# Nanobody design against a cyclophilin-like domain

This site on a cyclophilin-like domain-containing protein from the Terrabacteria group posed a mixed chemical problem. An exposed strand edge offered backbone hydrogen bonds among hydrophobic side chains, while nearby loops carried polar and charged groups, which are costly to take out of water without a partner. All structures and binding outcomes here were predicted computationally, not measured.

Target sequence: MVIEIKADGIWFHGSNIVLSELREGSTITQWKELAEAFSHQPTILGYDDNGNISHNGKEKGYLYIIDEPVEIGKDIYQHPRTTMDENAEFLINRPLKVKLIEEL

Starting nanobody: EVQLVESGGGVVQPGGSLRLSCAASGFTISSYTMSWVRQAPGKGPEWVSSILPGDGGLLYADSVKGRFTISRDNSKNTLYLQMNSLRPEDTALYYCAKEYGPHEPLFVYSSQGTLVTVSS

The predicted pose of the binder on its target:
Amino acid sequence: MVIEIKADGIWFHGSNIVLSELREGSTITQWKELAEAFSHQPTILGYDDNGNISHNGKEKGYLYIIDEPVEIGKDIYQHPRTTMDENAEFLINRPLKVKLIEEL
Amino acid sequence: EVQLVESGGGVVQPGGSLRLSCAASGFTISSYTMSWVRQAPGKGPEWVSSILPGDGGLLYADSVKGRFTISRDNSKNTLYLQMNSLRPEDTALYYCAKEYGPHEPLFVYSSQGTLVTVSS
């Protein structure tokens, strides 16, 4: 699967808890459906070449966006231990403000 | 690039056997927890079995314990699942998965899988 990052794209984070800020080392993505899936706290997740996701997460999820500007290489960077395709996941290098946009 | 390719699926009668293979490249399978997961039609993915690094042990879901055996061949960098006494409820796409991260018990797969169909 090929994932492209847009310079002005939206960064999402999914969580099972209510947050106003992400801690350093949290995972973010521009792939909205991936963040939604992670919010349900799966132990198993799969996806196909079209980006269709299957997972076993059942917890109530919350979908957030990053509520401040970020720069790749300074504020965020590629997840170095990911087994997913390139650009699927990034790690944050400092705490970042978030805004809840959806309860899942 | 991490790549996992499953093979060995097929159509078999109840009580039959199959051996699945998962050829790995881009990493050494003996250094990570490796797992088999499956997804039956219309259902979410289900954990089947894991093999821990080194001699750390083997784990099985209750539904397959005593019937399935996970193993690996480090010289071929290949994971195996020997499935015996197969039942219709074992029908699924089977995937192998590498341990996702050091602090989350999350397995991720993006391969095509190998289809196992158990029917008469």
């Amino acid at each position: 699967m090929v994932i492209e990052i847009k310079a002005d794209g939206i960064w999402f984070h999914g969580s099972n808890i209510v947050l106003s800020e992400l801690r350093e080392g949290s995972t973010i993505t521009q792939w909205k459906e991936l963040a939604e899936a992670f919010s349900h706290q799966p132990t198993i997740l799969g996806y196909d070449d079209n980006g269709n996701i299957s997972h076993n997460g059942k917890e109530k999820g919350y979908l957030y966006i990053i509520d401040e500007p970020v720069e790749i290489g300074k504020d965020i960077y590629q997840h170095p231990r990911t087994t997913m395709d390139e650009n699927a996941e990034f790690l944050i290098n400092r705490p970042l403000k978030v805004k809840l946009i959806e309860e899942l | 690039e991490v790549q996992l390719v499953e093979s060995g699926g097929g159509v078999v009668q109840p009580g039959g056997s199959l051996r699945l293979s998962c050829a790995a490249s881009g990493f050494t399978i003996s250094s990570y927890t490796m797992s088999w997961v499956r997804q039956a039609p219309g259902k979410g993915p289900e954990w089947v079995s894991s093999i821990l690094p080194g001699d750390g042990g083997l784990l099985y879901a209750d539904s397959v314990k005593g019937r399935f055996t996970i193993s690996r061949d480090n010289s071929k960098n290949t994971l195996y699942l020997q499935m015996n006494s197969l039942r219709p409820e074992d029908t699924a796409l089977y995937y192998c998965a590498k341990e996702y991260g050091p602090h989350e018990p999350l397995f991720v797969y993006s391969s095509q899988g190998t289809l196992v169909t158990v029917s008469s």

Numbering is sequential along each chain and follows no antibody scheme. At the start, binder Phe107 and Tyr109 paired through their backbones with target Thr43, Leu45 and Tyr47, while binder Tyr100 reached the target loop residue Glu89. Each variant was compared with the parent sequence, the best design up to that point.

## His103 to Arg

Changing binder His103 to Arg came out ahead in the prediction. Histidine had made no stable contact, whereas arginine lay against target Thr27 and Phe38, hydrogen-bonded to Thr27 and formed a salt bridge with Glu89. Binder Pro102 also gained contact with target His79. Arginine's reach and charge probably helped, and the mutation was carried forward.

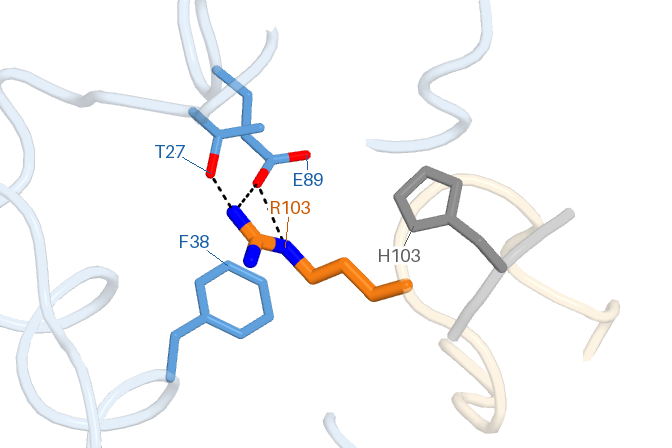
Binder His103 (gray) to Arg (orange) is shown with target Thr27, Phe38 and Glu89 (blue), the old binder overlaid on the new pose. Each close-up shows one of several predicted models, with close polar atoms joined by dashes; the text follows the consensus of the predictions, so the two can differ.

## Leu106 to Phe

The Leu106 to Phe variant underperformed in silico and was dropped. Leucine had touched target Phe38, Thr43 and Ile44, between helix and strand. The ring added target Pro42 and Leu45 but lost Ile44, suggesting that shape mattered more than added hydrophobic surface.

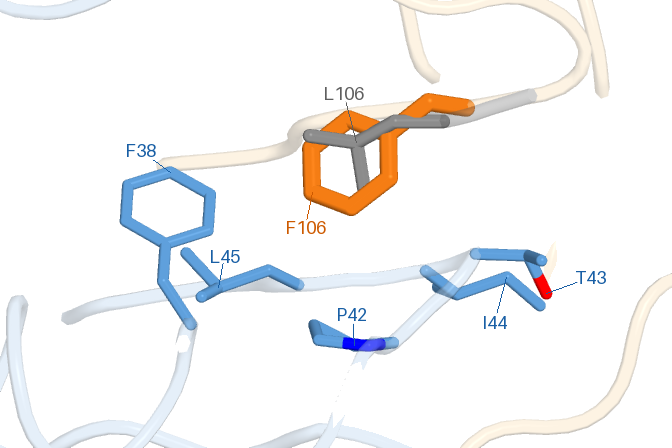
Binder Leu106 to Phe is shown with target Phe38 and Pro42 through Leu45.

## Arg103 to Val

For Arg103 to Val, the predicted effect was negative, so arginine stayed. Valine, short and nonpolar, kept none of the contacts with target Thr27, Phe38 and Glu89. Binder Tyr100 and Pro102 also separated from target Met84 and His79, respectively, hinting at a looser loop.

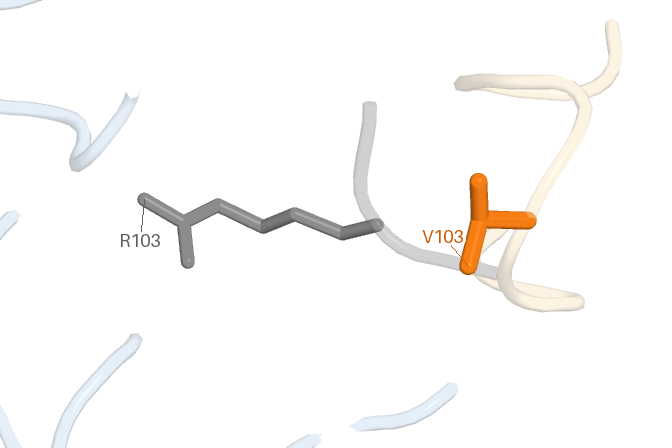
Binder Arg103 to Val is shown with the old binder overlaid on the new pose and no target residue near enough to draw.

## Val108 to Ile

Mutating Val108 to Ile came out behind in the prediction and was not kept. Both side chains touched target Met84, but the surroundings shifted. Binder Gln39 and Pro105 gained contacts, while Tyr100, Pro102 and Leu106 lost theirs with target Met84, His79 and Phe38, respectively. The extra carbon may have displaced the binder loop.

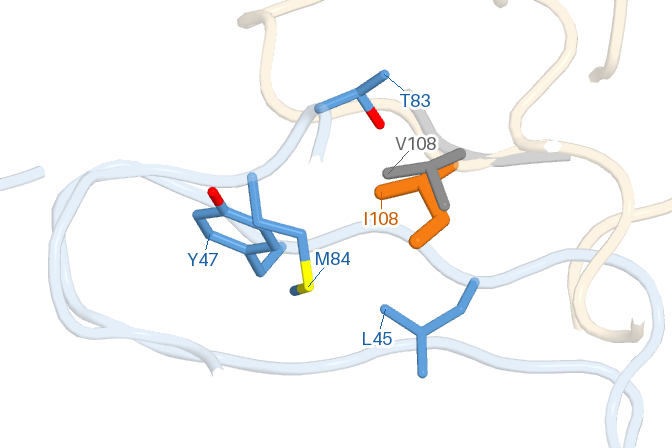
Binder Val108 to Ile is shown with target Leu45, Tyr47, Thr83 and Met84.

## Leu106 to Tyr

Leu106 to Tyr underperformed the parent sequence by a wide margin in silico and was discarded. Tyrosine touched target Thr43 and formed a backbone hydrogen bond with it, but gave up Phe38 and Ile44. Binder Gln39 gained a bond to target Ser54, yet other contacts with target His79, Thr83 and Met84 disappeared. As with phenylalanine, a ring seemed to fit poorly, and the hydroxyl may have added a burial cost.

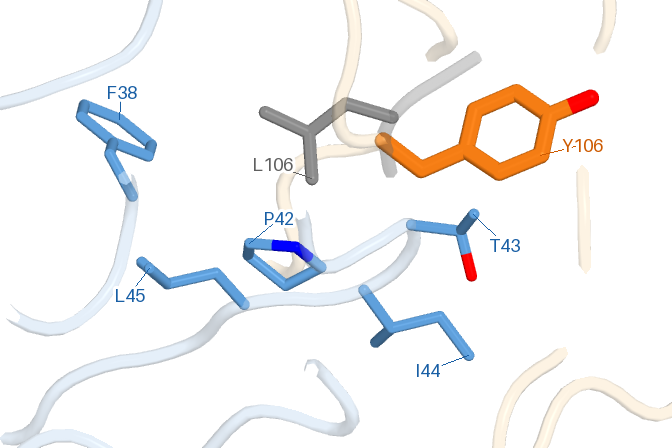
Binder Leu106 to Tyr is shown with target Phe38 and Pro42 through Leu45.

## Tyr109 to Asp

The predicted effect of Tyr109 to Asp was strongly negative, and tyrosine was retained. It had covered target Ile44, Leu45 and Gly46 while its backbone paired with Leu45 and Tyr47. The variant could not be placed reliably on the target, so its contacts were unknown. A small, charged side chain was plausibly a poor replacement for that broad surface.

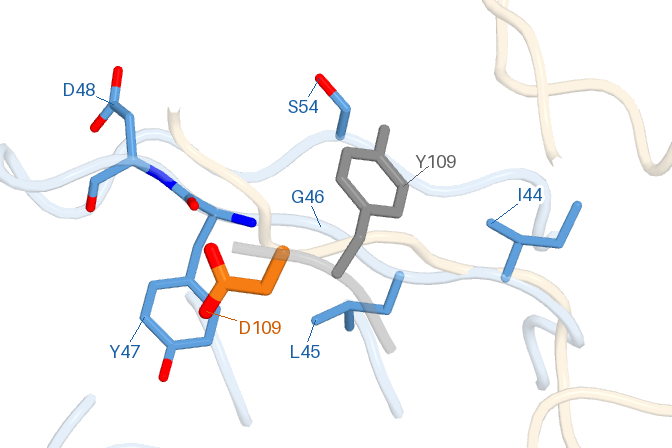
Binder Tyr109 to Asp is overlaid on the earlier design's pose, with target Ile44 through Asp48 and Ser54.

## Tyr100 to His

With Tyr100 to His, the design came out far ahead in the prediction and became the parent sequence. Tyrosine had hydrogen-bonded to target Thr82 and Glu89. Histidine kept the Glu89 bond and the packing against Thr82 and Met84, and added bonds to the backbone and side chain of Thr83. The binder's Gly101 backbone also bonded to target Arg81, and Pro102 met target Thr82. The smaller ring, able to donate and accept hydrogen bonds, apparently let the loops settle together.

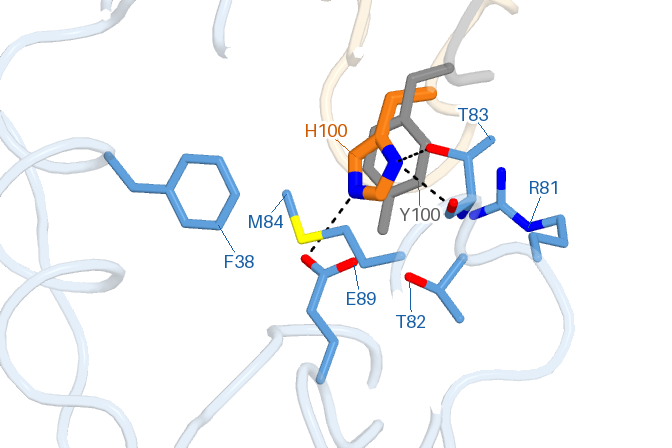
Binder Tyr100 to His is shown with target Phe38, Arg81 through Met84, and Glu89.

## Phe107 to Trp

Phe107 to Trp fell far behind in the prediction and was set aside. The backbone bonds to target Thr43 and Leu45 persisted, tryptophan added contact with target Ile44, and binder Pro45 reached target Asn56. These contacts did not explain the loss.

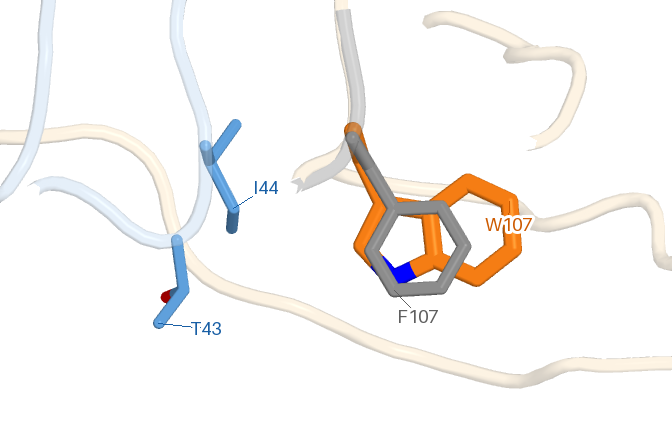
Binder Phe107 to Trp is shown with target Thr43 and Ile44.

## Pro105 to Gly

The Pro105 to Gly variant greatly outperformed the parent sequence in silico and replaced it. Proline had only grazed target Pro42 and Thr43, and glycine merely brushed Thr43, so direct contacts offered no explanation. Releasing proline's backbone constraint may have eased strain in the binder loop.

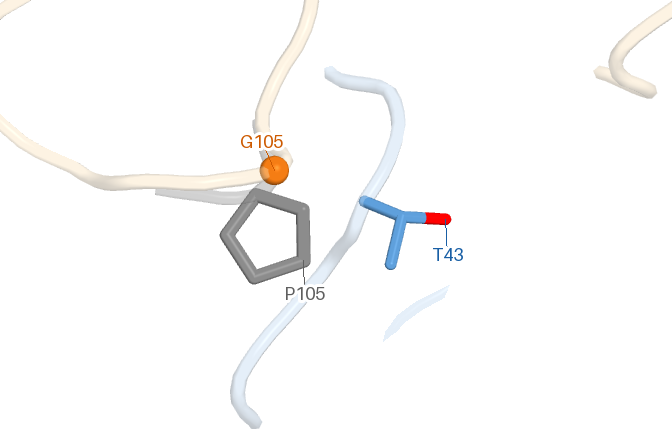
Binder Pro105 to Gly is shown beside target Thr43.

## Arg103 to His

Reverting Arg103 to His came out about level in the prediction, and arginine remained. By this stage arginine touched only target Phe38. Histidine contacted target Thr27 and Phe38 and hydrogen-bonded to Glu89, which binder Pro102 now also touched. Arginine's earlier advantage therefore seemed to depend on the surrounding loop, which had since changed.

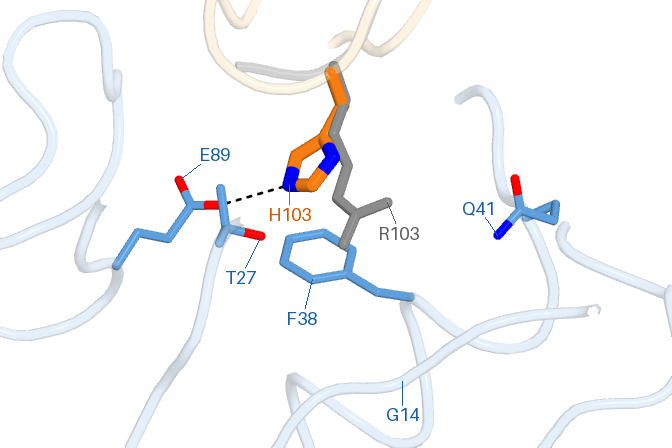
Binder Arg103 to His is shown with target Gly14, Thr27, Phe38, Gln41 and Glu89.

## Tyr109 to Lys

Tyr109 to Lys had a large negative predicted effect and was not adopted. Lysine still lay on target Ile44 and Gly46 and gained a hydrogen bond to Ser54, but lost the packing on Leu45 and the backbone bond to Tyr47. Binder Ser110 also left target Tyr47. A flexible chain apparently could not hold this end of the strand pairing.

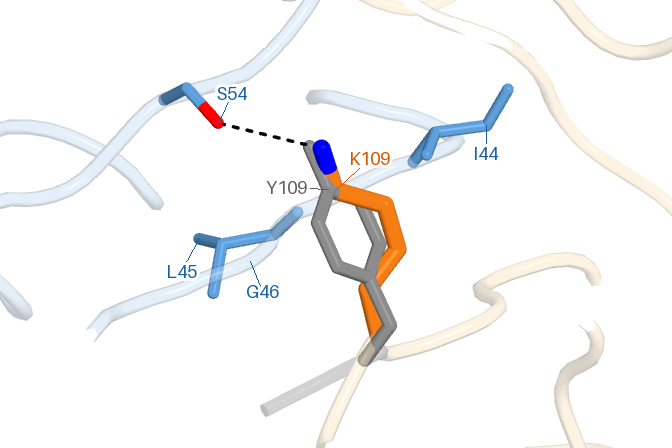
Binder Tyr109 to Lys is shown with target Ile44, Leu45, Gly46 and Ser54.

## Gly57 to Ala

The predicted effect of Gly57 to Ala was roughly neutral, leaving the parent sequence unchanged. Neither residue made lasting contact with the target, so the added methyl group presumably had nothing to engage.

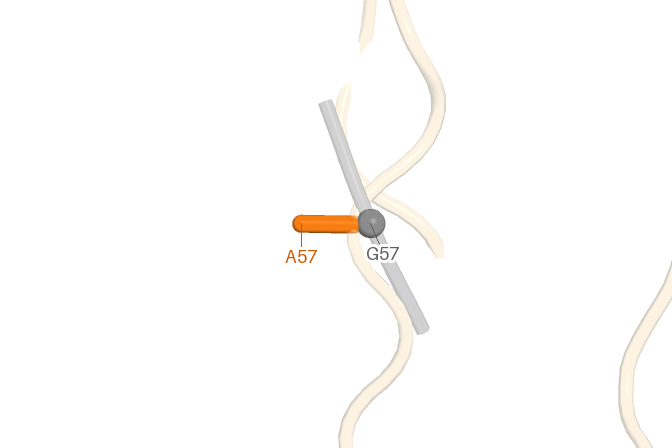
Binder Gly57 to Ala is shown with no target residue near enough to draw.

## Pro102 to Ser

Changing Pro102 to Ser underperformed in silico, so proline stayed. Its ring had rested against target His79, Arg81 and Thr82, whereas serine only hydrogen-bonded to His79. Binder Arg103 regained its salt bridge with target Glu89, but binder His100 lost its packing on target Thr82 and its bonds to Thr83. Proline probably helped position His100.

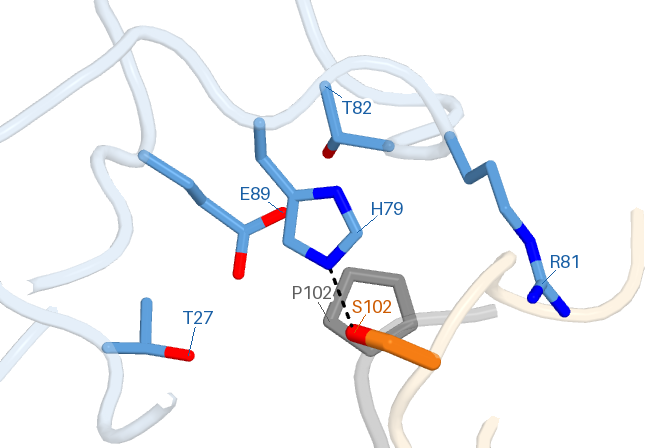
Binder Pro102 to Ser is shown with target Thr27, His79, Arg81, Thr82 and Glu89.

## Tyr109 to Leu

Tyr109 to Leu came out far behind in the prediction and was dropped. Like lysine, leucine kept target Ile44 and Gly46 but lost the Leu45 packing and the Tyr47 backbone bond. Binder Pro45, Lys98 and Ser110 also lost contacts. Hydrophobicity alone seemed insufficient, pointing to a role for tyrosine's flat ring.

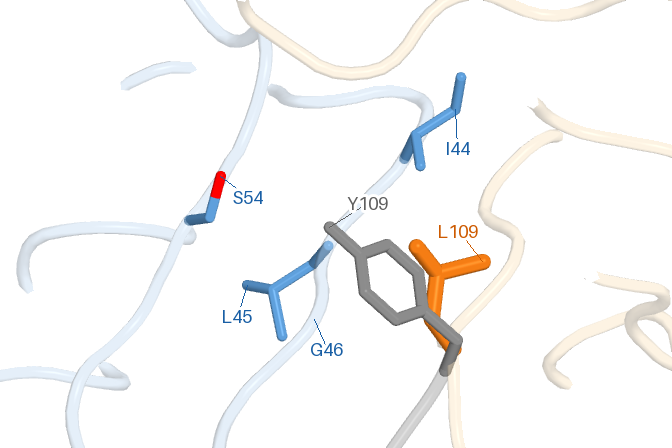
Binder Tyr109 to Leu is shown with target Ile44, Leu45, Gly46 and Ser54.

## Leu106 to Ile

For Leu106 to Ile, the predicted effect was negative, and leucine was kept. Isoleucine held target Phe38 and Thr43 but lost Pro42 and Ile44. Since the two are isomers, the position of the branch was the likely cause. Every replacement tried here lost target Ile44.

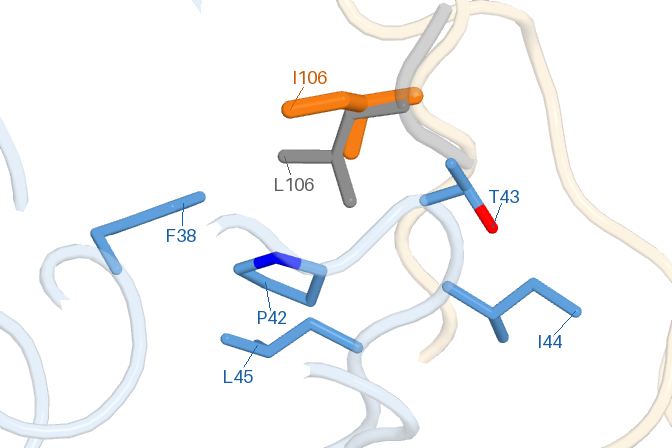
Binder Leu106 to Ile is shown with target Phe38 and Pro42 through Leu45.

## His100 to Asp

The His100 to Asp variant underperformed in silico and was not carried forward. Aspartate preserved the hydrogen bonds to target Thr83 but lost the packing along Thr82 to Met84. It also put a negative charge near target Glu89, probably trading a hydrogen bond for repulsion. Binder Val108 lost contact with target Tyr47 as well.

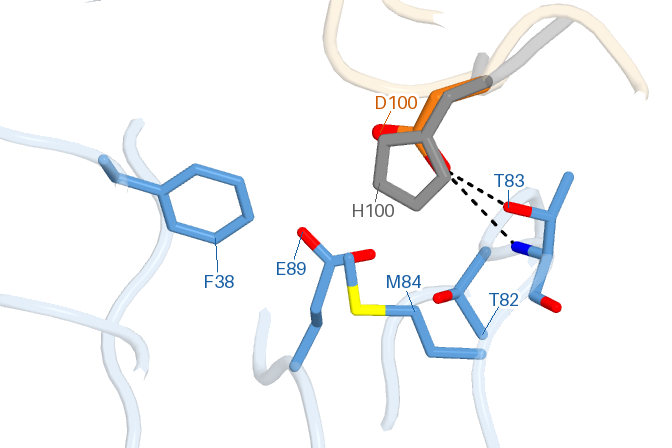
Binder His100 to Asp is shown with target Phe38, Thr82, Thr83, Met84 and Glu89.

## The resulting design

The best design combined Tyr100 to His, His103 to Arg and Pro105 to Gly. It came out far ahead of the starting nanobody in the prediction, with a confidently modelled interface.

Final nanobody: EVQLVESGGGVVQPGGSLRLSCAASGFTISSYTMSWVRQAPGKGPEWVSSILPGDGGLLYADSVKGRFTISRDNSKNTLYLQMNSLRPEDTALYYCAKEHGPREGLFVYSSQGTLVTVSS

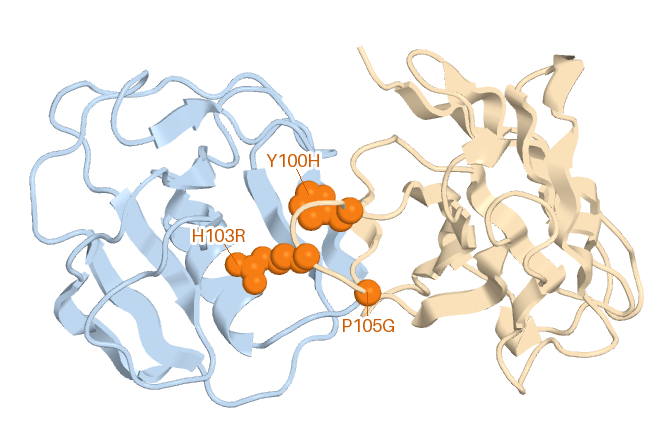
The final complex is shown with the target pale blue, the binder pale orange and side chains that differ from the start as orange spheres.

## What this target wants from a binder

Along the target strand, the predictions favored backbone pairing through binder Phe107 and Tyr109, with Leu106 spanning target Phe38 and Ile44 and Val108 against target Met84. They disfavored rings or isoleucine at binder position 106, the larger residues tried at 107 and 108, and every nonaromatic replacement tried at 109.

At the target loops, they favored a compact hydrogen-bonding ring at binder position 100, bridging target Thr83 and Glu89 with support from binder Pro102. Glycine was preferred to proline at binder position 105, and either arginine or histidine served at 103 in the final loop. The choices to avoid here, by these predictions, were valine at 103, serine at 102 and a negative charge at 100 beside target Glu89.